A minibinder for a Bacteroidota DUF1573 domain-containing protein

How can a small helical protein grip a surface that is both oily and charged? This site on a DUF1573 domain-containing protein from Bacteroidota mixes aromatic and aliphatic side chains with lysines, an arginine and a glutamate, spread over strands and loops. A binder that covers the oily parts must also accommodate the polar groups that it displaces from water.

Target sequence: MKQLTVLILAFVTFAFRQSPCEKISPEMHLEELKFNFGFLHQGEITFHDFMFTNTGDEPLIIQQADVSCKCTTVDYPKSPIKKSQKETIRVTFDSKTTIGRQERTVLLKSNALNSPVTLTFKCVVLKAK

Starting binder, 63 residues: QPPSERERRRLEALLERYDPEAFRQIFAVGDPDFFPSEEEFLRLLRRFVRRELRRRRRRRAAQ

Predicted structure:
Amino acid sequence: MKQLTVLILAFVTFAFRQSPCEKISPEMHLEELKFNFGFLHQGEITFHDFMFTNTGDEPLIIQQADVSCKCTTVDYPKSPIKKSQKETIRVTFDSKTTIGRQERTVLLKSNALNSPVTLTFKCVVLKAK
Amino acid sequence: QPPSERERRRLEALLERYDPEAFRQIFAVGDPDFFPSEEEFLRLLRRFVRRELRRRRRRRAAQ
Repeated sequence: MKQLTVLILAFVTFAFRQSPCEKISPEMHLEELKFNFGFLHQGEITFHDFMFTNTGDEPLIIQQADVSCKCTTVDYPKSPIKKSQKETIRVTFDSKTTIGRQERTVLLKSNALNSPVTLTFKCVVLKAK
Repeated sequence: QPPSERERRRLEALLERYDPEAFRQIFAVGDPDFFPSEEEFLRLLRRFVRRELRRRRRRRAAQ
């Protein structure tokens, strides 16, 4: 009786020593990481909006977007993105100086736990008449 | 013939009629690694053809 009561009391006190969760960094969750523009006539300018959510507990700040060529431009929110807030990253492709198969990348750098994030897109640029 | 094959033939016929140069180039670039499935190729082809037809309709309506 007394030894069982002591063991139960020790177990209860041990269970209550659990620390609260540590601060969690922001997390950038994207609905998709890849997009295919399909067929483009050379000279076309097109864009795609990559949807994302801050699924972390801290404000998300996108710091930089690195592209592999001047054909690609990226528009991203400059303000802090709140917990559970949804936003878009607009990737614009200008096919003026390209032909044939294109596979391009965007590297997103942020304060997120999962930084950096790589987006990719593909297309086929058809030669001008 | 399967419904997907009928749609593909219809899209190819439209493209060959309205943009034969694009038709030839698209056929020359067929690579299974770039289009991982026939379904993805068909989806992208459909999107391209629909966009071309919308542009032609807008041009006619703007006359």

All structures and outcomes here come from computational prediction and assessment of the interface, not from measurement.

At the start, the binder's second helix lies against target Phe39 and Leu126. The loop after it reaches target Arg101 and Lys122 to Val124, and the third helix runs along target Asn36 to Glu44. Each trial makes substitutions in the binder and is compared with the working design, the best one so far.

Is Gln25→Leu/Val29→Arg harmful or helpful? Prediction: harmful, so the working design stays. Binder Gln25 touches target Leu126 and Lys127 and hydrogen-bonds to the latter's backbone. Leucine, with no polar side-chain group, keeps only the Leu126 contact. Position 29 has no steady partner either way. Binder Glu21 gains a salt bridge to target Lys127, but binder Asp19 and Asp31 lose their bonds to target His41 and Arg101, so the cost may be spread out.

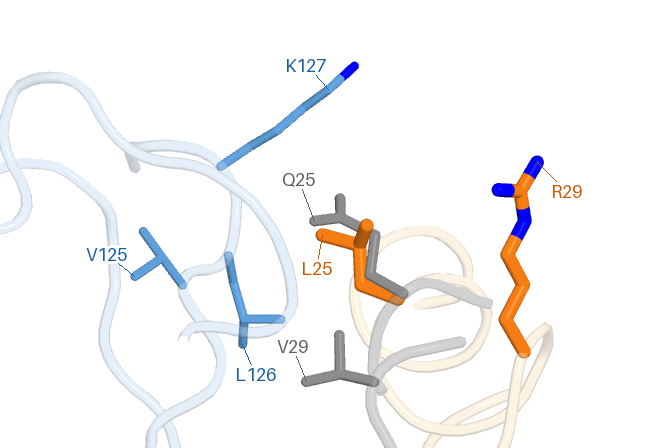
Gln25→Leu/Val29→Arg near target Leu126 and Lys127, with the old binder laid onto the new pose, old side chains gray, new ones orange and target residues blue. Here and below, any dashes link polar atoms that lie close in one sampled model; some don't hold up in repeat predictions, and the text doesn't count them.

Suppose we swap in Ile26→Leu/Leu44→Ile/Arg51→Lys. Would that be an upgrade? Prediction: no, a large downgrade, with no reliable pose. In the working design, binder Ile26 rests on target Phe39 and Leu126, and binder Leu44 on target Asn36 and Gly38. Binder Arg51 bonds to both the backbone of target Phe39 and the charge of target Glu44. These substitutions look conservative, but shifted branches and a lost guanidinium group could disturb several close fits at once.

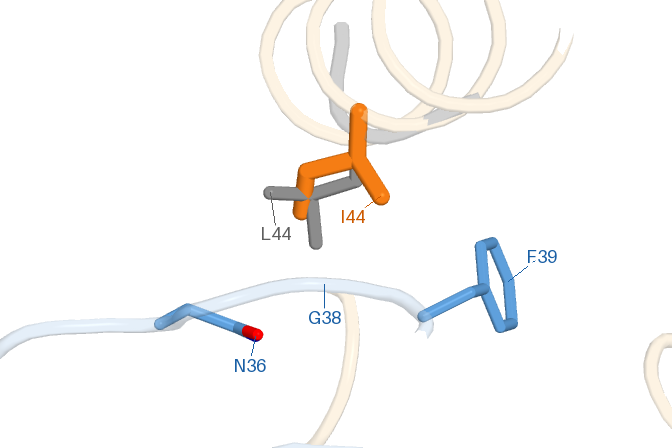
Leu44→Ile beside target Asn36, Gly38 and Phe39.

If Asp19→Asn/Glu21→Asp were built, would it beat the working design? Prediction: most likely yes, and it takes over. Binder residue 19 gives up its hydrogen bond to target His41, while binder Arg55 gains one. The shorter Asp21 still touches target Lys129. Binder Phe34 adds a backbone hydrogen bond to target Lys122, and binder Glu52 no longer sits close to the like-charged target Glu44. The benefit seems to be indirect.

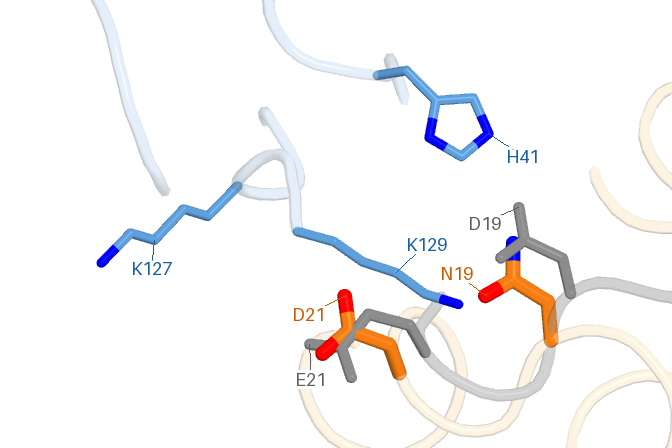
Glu21→Asp/Asp19→Asn with target His41, Lys127 and Lys129.

Does Ile26→Ser/Val29→Ala/Phe35→Thr retain less predicted affinity than the working design? Prediction: yes, far less, and the model cannot place it with confidence. Binder Ile26 and Phe35 both cover target Phe39, and binder Val29 now lies against target Arg101. All three replacements are smaller and two carry hydroxyls, which probably leaves too little nonpolar surface for the site.

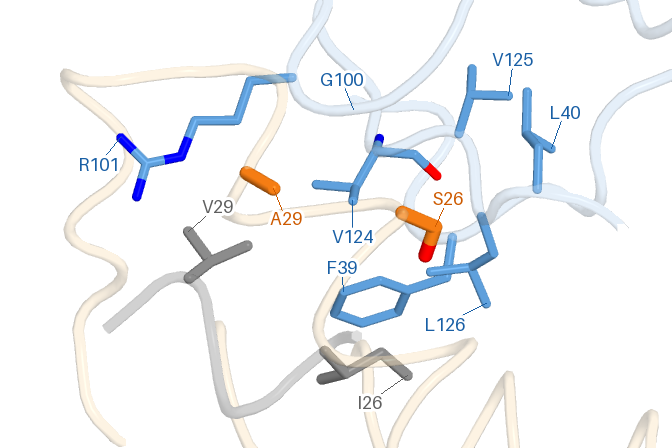
Ile26→Ser/Val29→Ala laid onto the earlier pose, near target Phe39, Arg101, Val124 and Leu126.

Should Pro36→Asp be expected to bind worse than the working design? Prediction: no, it should bind better, and it is kept. The binder's loop proline has no steady contact, whereas aspartate forms salt bridges with target Lys34 and Lys122. This substitution stands alone, so it earns the credit, most plausibly by putting a negative charge within reach of those lysines.

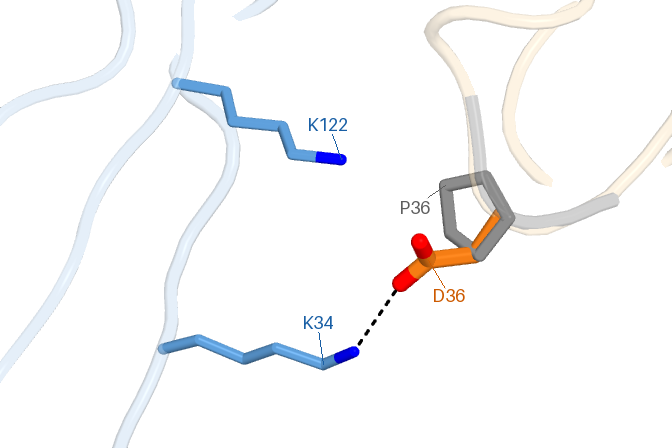
Pro36→Asp with target Lys34 and Lys122.

Is Ile26→Thr/Phe34→Met/Leu45→Thr a better, worse or equivalent binder in the model? Prediction: far worse, so it is dropped. Binder Thr26 keeps target Phe39 but loses Leu126, and binder Thr45 only grazes the Phe39 ring that leucine covers. Binder Met34 finds new contacts, including target Asn36 and Gly38, but leaves Arg101. Binder Phe41 also loses target Phe39. Thinning the oily cover over that ring is a likely cost.

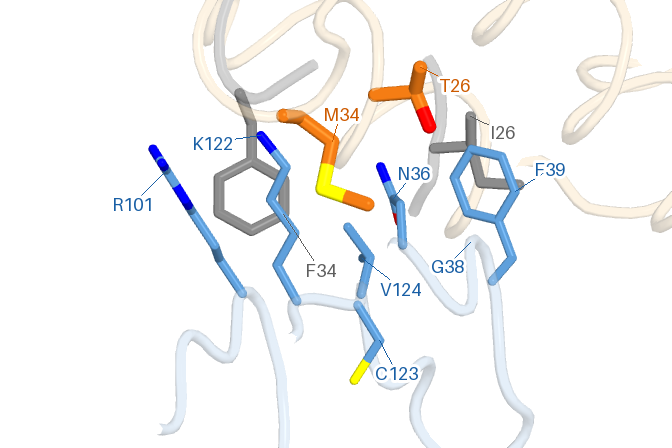
Phe34→Met/Ile26→Thr with target Asn36, Phe39, Arg101 and Lys122 to Val124.

Does Phe34→Tyr/Phe35→Asp/Glu52→Val hurt or help? Prediction: it hurts badly and is set aside. Binder Phe34 lies against target Arg101, Lys122 and Val124, but tyrosine makes no steady contact. Binder Asp35 trades contact with target Asn36 and Phe39 for salt bridges to Arg101 and Lys122. Binder Val52 loses the glutamate's hydrogen bond to target His41. New salt bridges apparently cannot repay all of this.

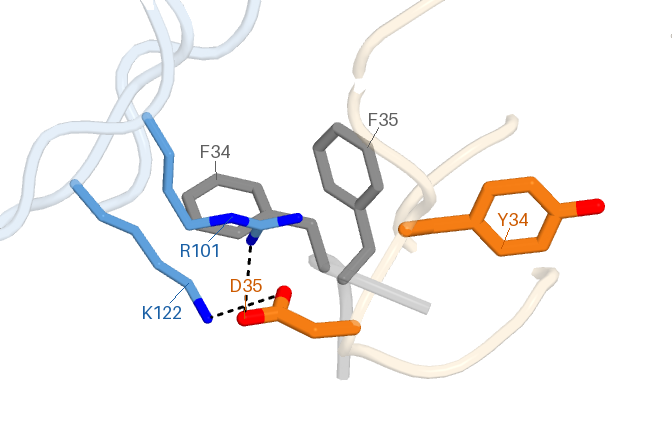
Phe34→Tyr/Phe35→Asp near target Arg101 and Lys122, with the old binder laid onto the new pose.

Would swapping in Asn19→Arg/Phe34→Trp be an upgrade? Prediction: no, a downgrade, and neither is kept. Binder Arg19 hydrogen-bonds to target His41, which asparagine only brushes. Binder Trp34 keeps target Arg101 and Lys122 and reaches Gln102, but loses Val124. Binder Arg55 gains a salt bridge to target Glu44. With these gains on show, the contacts do not clearly explain the decline.

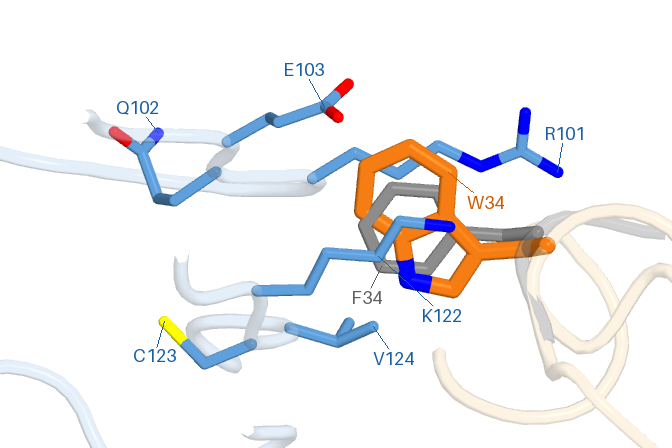
Phe34→Trp with target Arg101, Gln102, Lys122 and Val124.

Would a Val29→Leu/Phe35→Tyr/Leu53→Ile variant outdo the working design? Prediction: most likely yes, and all three are carried forward. Binder Val29 has no steady contact at this stage, while the longer leucine rests on target Arg101 and adds a backbone hydrogen bond to it. Binder Tyr35 only skims target Asn36 and Phe39, where phenylalanine sits firmly, and position 53 has no steady partner. Leu29 is a plausible source of the gain, though it is not tested alone.

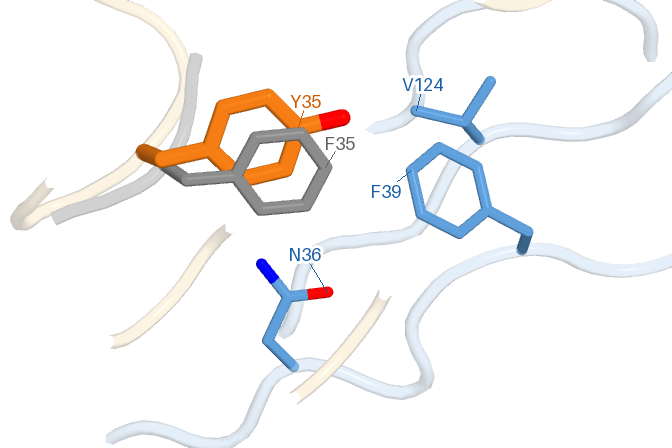
Phe35→Tyr beside target Asn36, Phe39 and Val124.

Does Asn19→Leu/Leu29→Trp/Phe48→Leu keep less predicted affinity? Prediction: yes, much less, so it is discarded. Binder position 19 stays marginal. Binder Trp29 keeps the backbone bond to target Arg101 but lays its ring on Gly100, Val124 and Leu126. Binder Leu48 loses the phenylalanine's contact with target His41, and binder Leu45 and Arg51 let go of target Phe39. More bulk on one helix and less on the other may unseat the third helix.

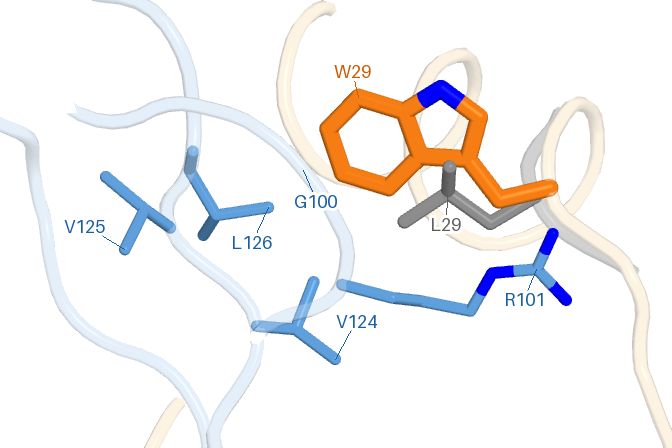
Leu29→Trp with target Gly100, Arg101, Val124 and Leu126.

Should we expect Phe34→Asn/Asp36→Glu/Phe41→Ile/Arg51→Tyr to bind worse? Prediction: yes, far worse, with no trustworthy pose. The variant removes the binder's Phe34 ring from target Arg101 and Val124, and its Phe41 ring from target Phe39. It also lengthens the acid facing target Lys34 and removes the charge facing target Glu44. Any of these could matter, and the trial cannot separate them.

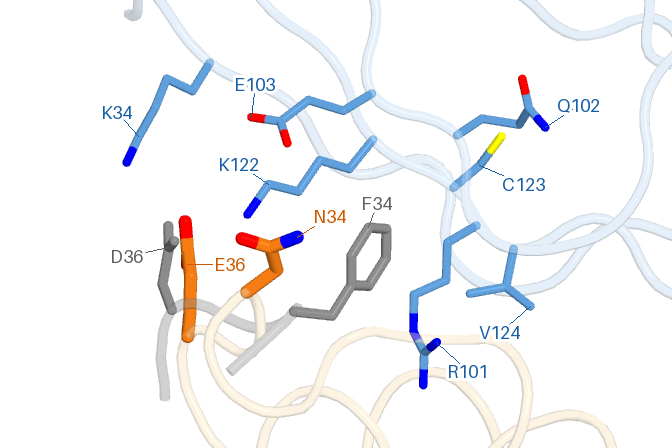
Phe34→Asn/Asp36→Glu laid onto the earlier pose, near target Lys34, Arg101, Lys122 and Val124.

How does Asp31→Asn/Glu40→Arg rate: better, worse or equivalent? Prediction: worse, and the working design stands. Binder residue 31 loosens from target Arg101, binder residue 40 loses its faint touch on target Asn36, and binder Asp36 loses its salt bridge to target Lys34. Both substitutions make the binder more positive, which probably suits this basic part of the target poorly.

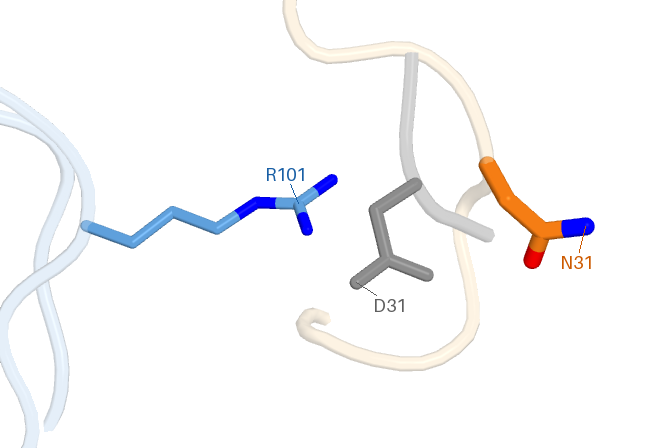
Asp31→Asn beside target Arg101.

Is Asp31→Glu/Phe34→Trp harmful or helpful? Prediction: neither, apparently, so it is not adopted. Binder Glu31 keeps the negative charge but only grazes target Arg101. Binder Trp34 preserves most of the phenylalanine's contacts, this time including target Val124, and binder Gly30 adds a backbone bond to target Arg101. Tryptophan can evidently fit here, which cautions against blaming it alone for its earlier result.

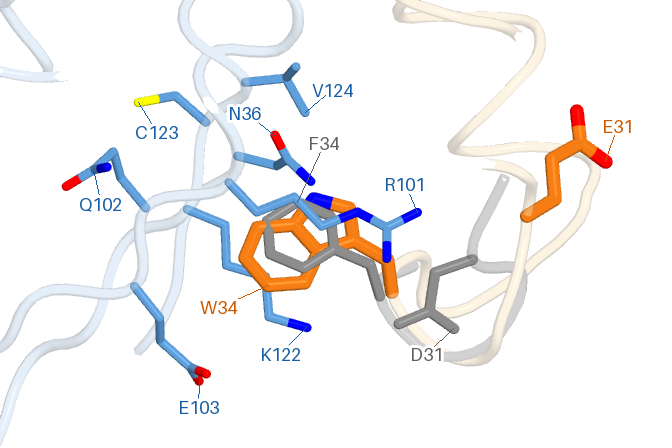
Phe34→Trp/Asp31→Glu with target Arg101, Gln102, Lys122 and Val124.

Suppose Tyr35→Lys/Arg55→Ile goes in. Is that an upgrade? Prediction: no, a steep downgrade, and it is dropped. Binder Lys35 gives up the tyrosine's light contacts and hovers near the like-charged target Lys122. Neighboring binder Phe34 loses its packing against target Arg101, Gln102 and Lys122, and binder Ile55 cannot replace arginine's hydrogen bond to target His41. Repulsion may be displacing the loop while the third helix loses a tether.

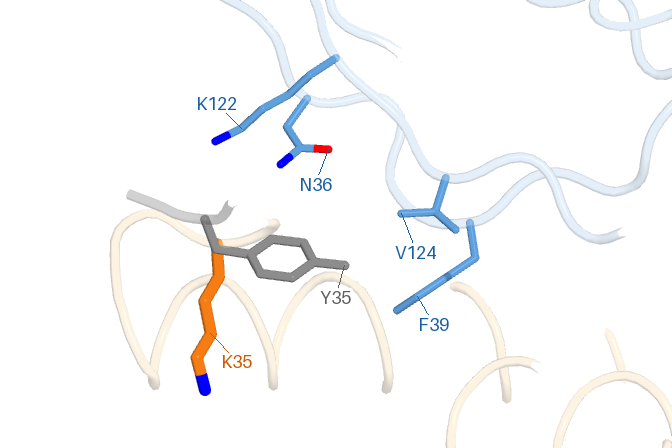
Tyr35→Lys near target Asn36, Phe39, Lys122 and Val124.

If Tyr35→Arg/Asp36→Tyr/Glu40→Phe were made, would it beat the working design? Prediction: probably not; it falls far short, and no dependable pose emerges. Binder Asp36 can no longer pair with target Lys34, a positive charge replaces the ring at binder position 35, and binder Glu40 near target Asn36 turns hydrophobic. Losing acids and adding a base beside the target's lysines is a likely problem.

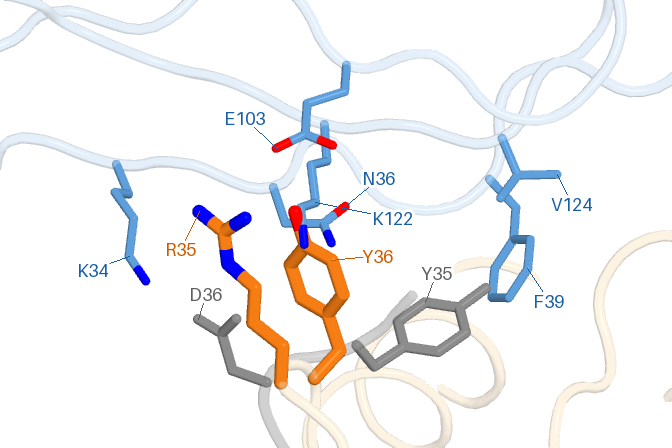
Tyr35→Arg/Asp36→Tyr laid onto the earlier pose, near target Lys34, Asn36, Phe39 and Lys122.

Does Gln1→Pro/Ile26→Val/Phe27→Arg/Tyr35→Phe hold less predicted affinity? Prediction: no, it holds more and becomes the working design. Binder positions 1 and 27 have no steady contact before or after, and binder Val26 keeps target Phe39 and Leu126. The restored binder Phe35 settles against target Asn36, Gly38, Phe39 and Lys122 to Val124, while binder Glu40 gains a hydrogen bond to target Asn36. Removing the hydroxyl may let the ring sit deeper, although the other substitutions could contribute.

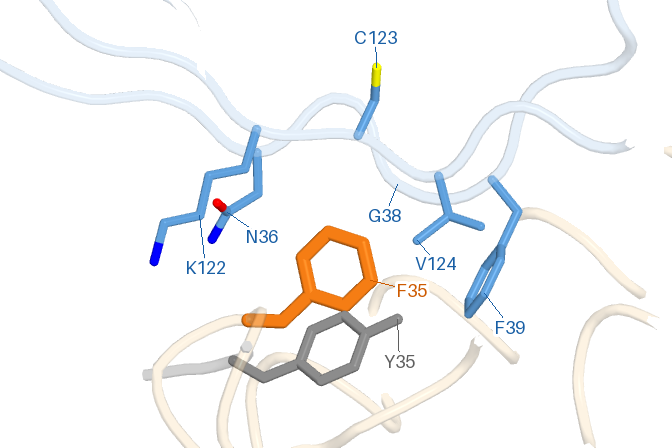
Tyr35→Phe with target Asn36, Gly38, Phe39 and Lys122 to Val124.

Should Arg17→Gln be expected to bind worse? Prediction: no, about the same, and the arginine stays. This position on the binder's first helix has no steady target contact with either side chain, so its charge appears to matter little.

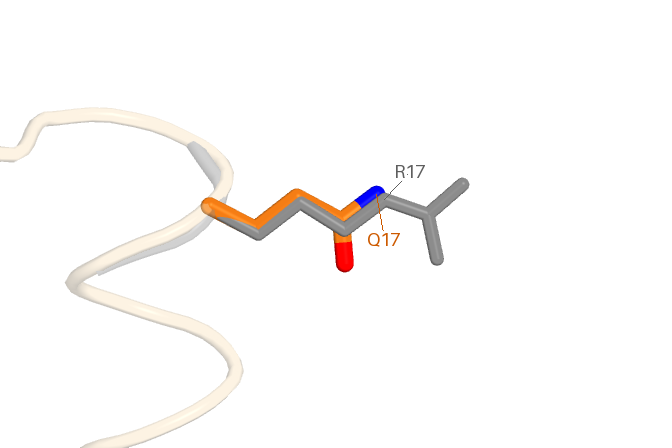
Arg17→Gln, with no target residue close enough to be drawn.

Is Asp21→Glu/Asp36→Pro better, worse or equivalent? Prediction: worse, so both aspartates remain. Either acid at binder position 21 touches target Lys129. Binder Pro36, however, loses the salt bridges to target Lys34 and Lys122, and binder Phe35 slips off target Gly38, Lys122 and Cys123. This agrees with the earlier gain from Asp36 and suggests that it also helps seat the adjacent ring.

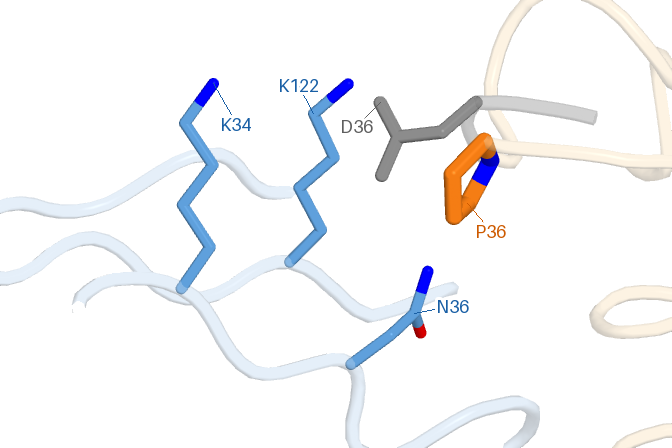
Asp36→Pro near target Lys34, Asn36 and Lys122.

Is Leu45→Arg/Arg47→Gln a help or a harm? Prediction: a harm, and it is not kept. Binder Leu45 rests on target Phe39, which arginine scarcely reaches. Binder Arg47 hydrogen-bonds to the backbone of target Phe37, while the shorter glutamine makes no steady contact. Either loss could account for the decline.

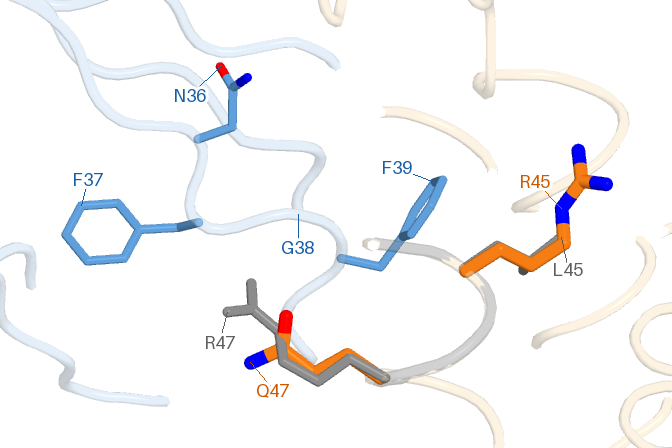
Arg47→Gln/Leu45→Arg with target Asn36 to Phe39.

The best design overall is the one produced by Gln1→Pro/Ile26→Val/Phe27→Arg/Tyr35→Phe. Relative to the start, it carries Gln1→Pro/Asp19→Asn/Glu21→Asp/Ile26→Val/Phe27→Arg/Val29→Leu/Pro36→Asp/Leu53→Ile. It is predicted to bind far better than the starting binder, with a confidently modelled interface.

Final sequence: PPPSERERRRLEALLERYNPDAFRQVRALGDPDFFDSEEEFLRLLRRFVRREIRRRRRRRAAQ

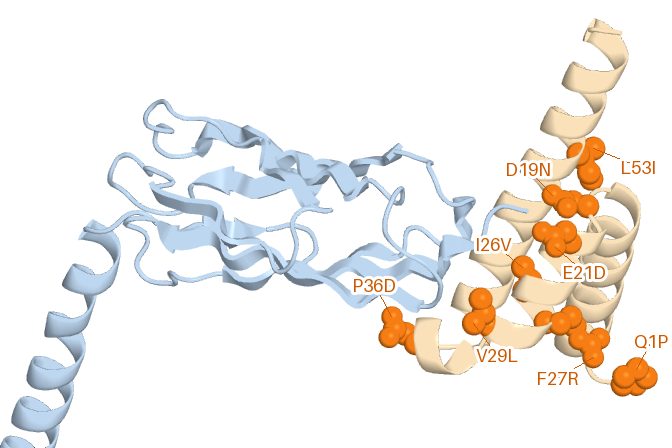
The whole final complex, with the target pale blue, the binder pale orange and side chains that differ from the start as orange spheres.

What does this target want? The predictions favor a nonpolar cover over target Phe39, Val124 and Leu126, supplied by binder Val26, Leu29, Phe34, Phe35, Phe41, Leu45 and Phe48, with binder Leu44 alongside on target Asn36 and Gly38. Position 26 does well with valine or isoleucine. Position 34 suits phenylalanine and can accept tryptophan, and position 35 appears to fit best as phenylalanine.

Around that core, the predictions favor aspartate at binder position 36 facing target Lys34 and Lys122, the only gain traced to a single substitution. They also support keeping acids at binder positions 31 and 40, and the hydrogen bonds from binder Gln25, Arg47 and Arg51 to the target's backbone. Binder Arg51 additionally pairs with target Glu44, while binder Glu52 and Arg55 hold target His41.

The predictions disfavor small polar or charged residues in the oily core, added positive charge near the target's lysines and Arg101, and new salt bridges bought at the expense of aromatic packing. Most of these lessons come from substitutions made together, so they are firmer as patterns than as rules for any one position.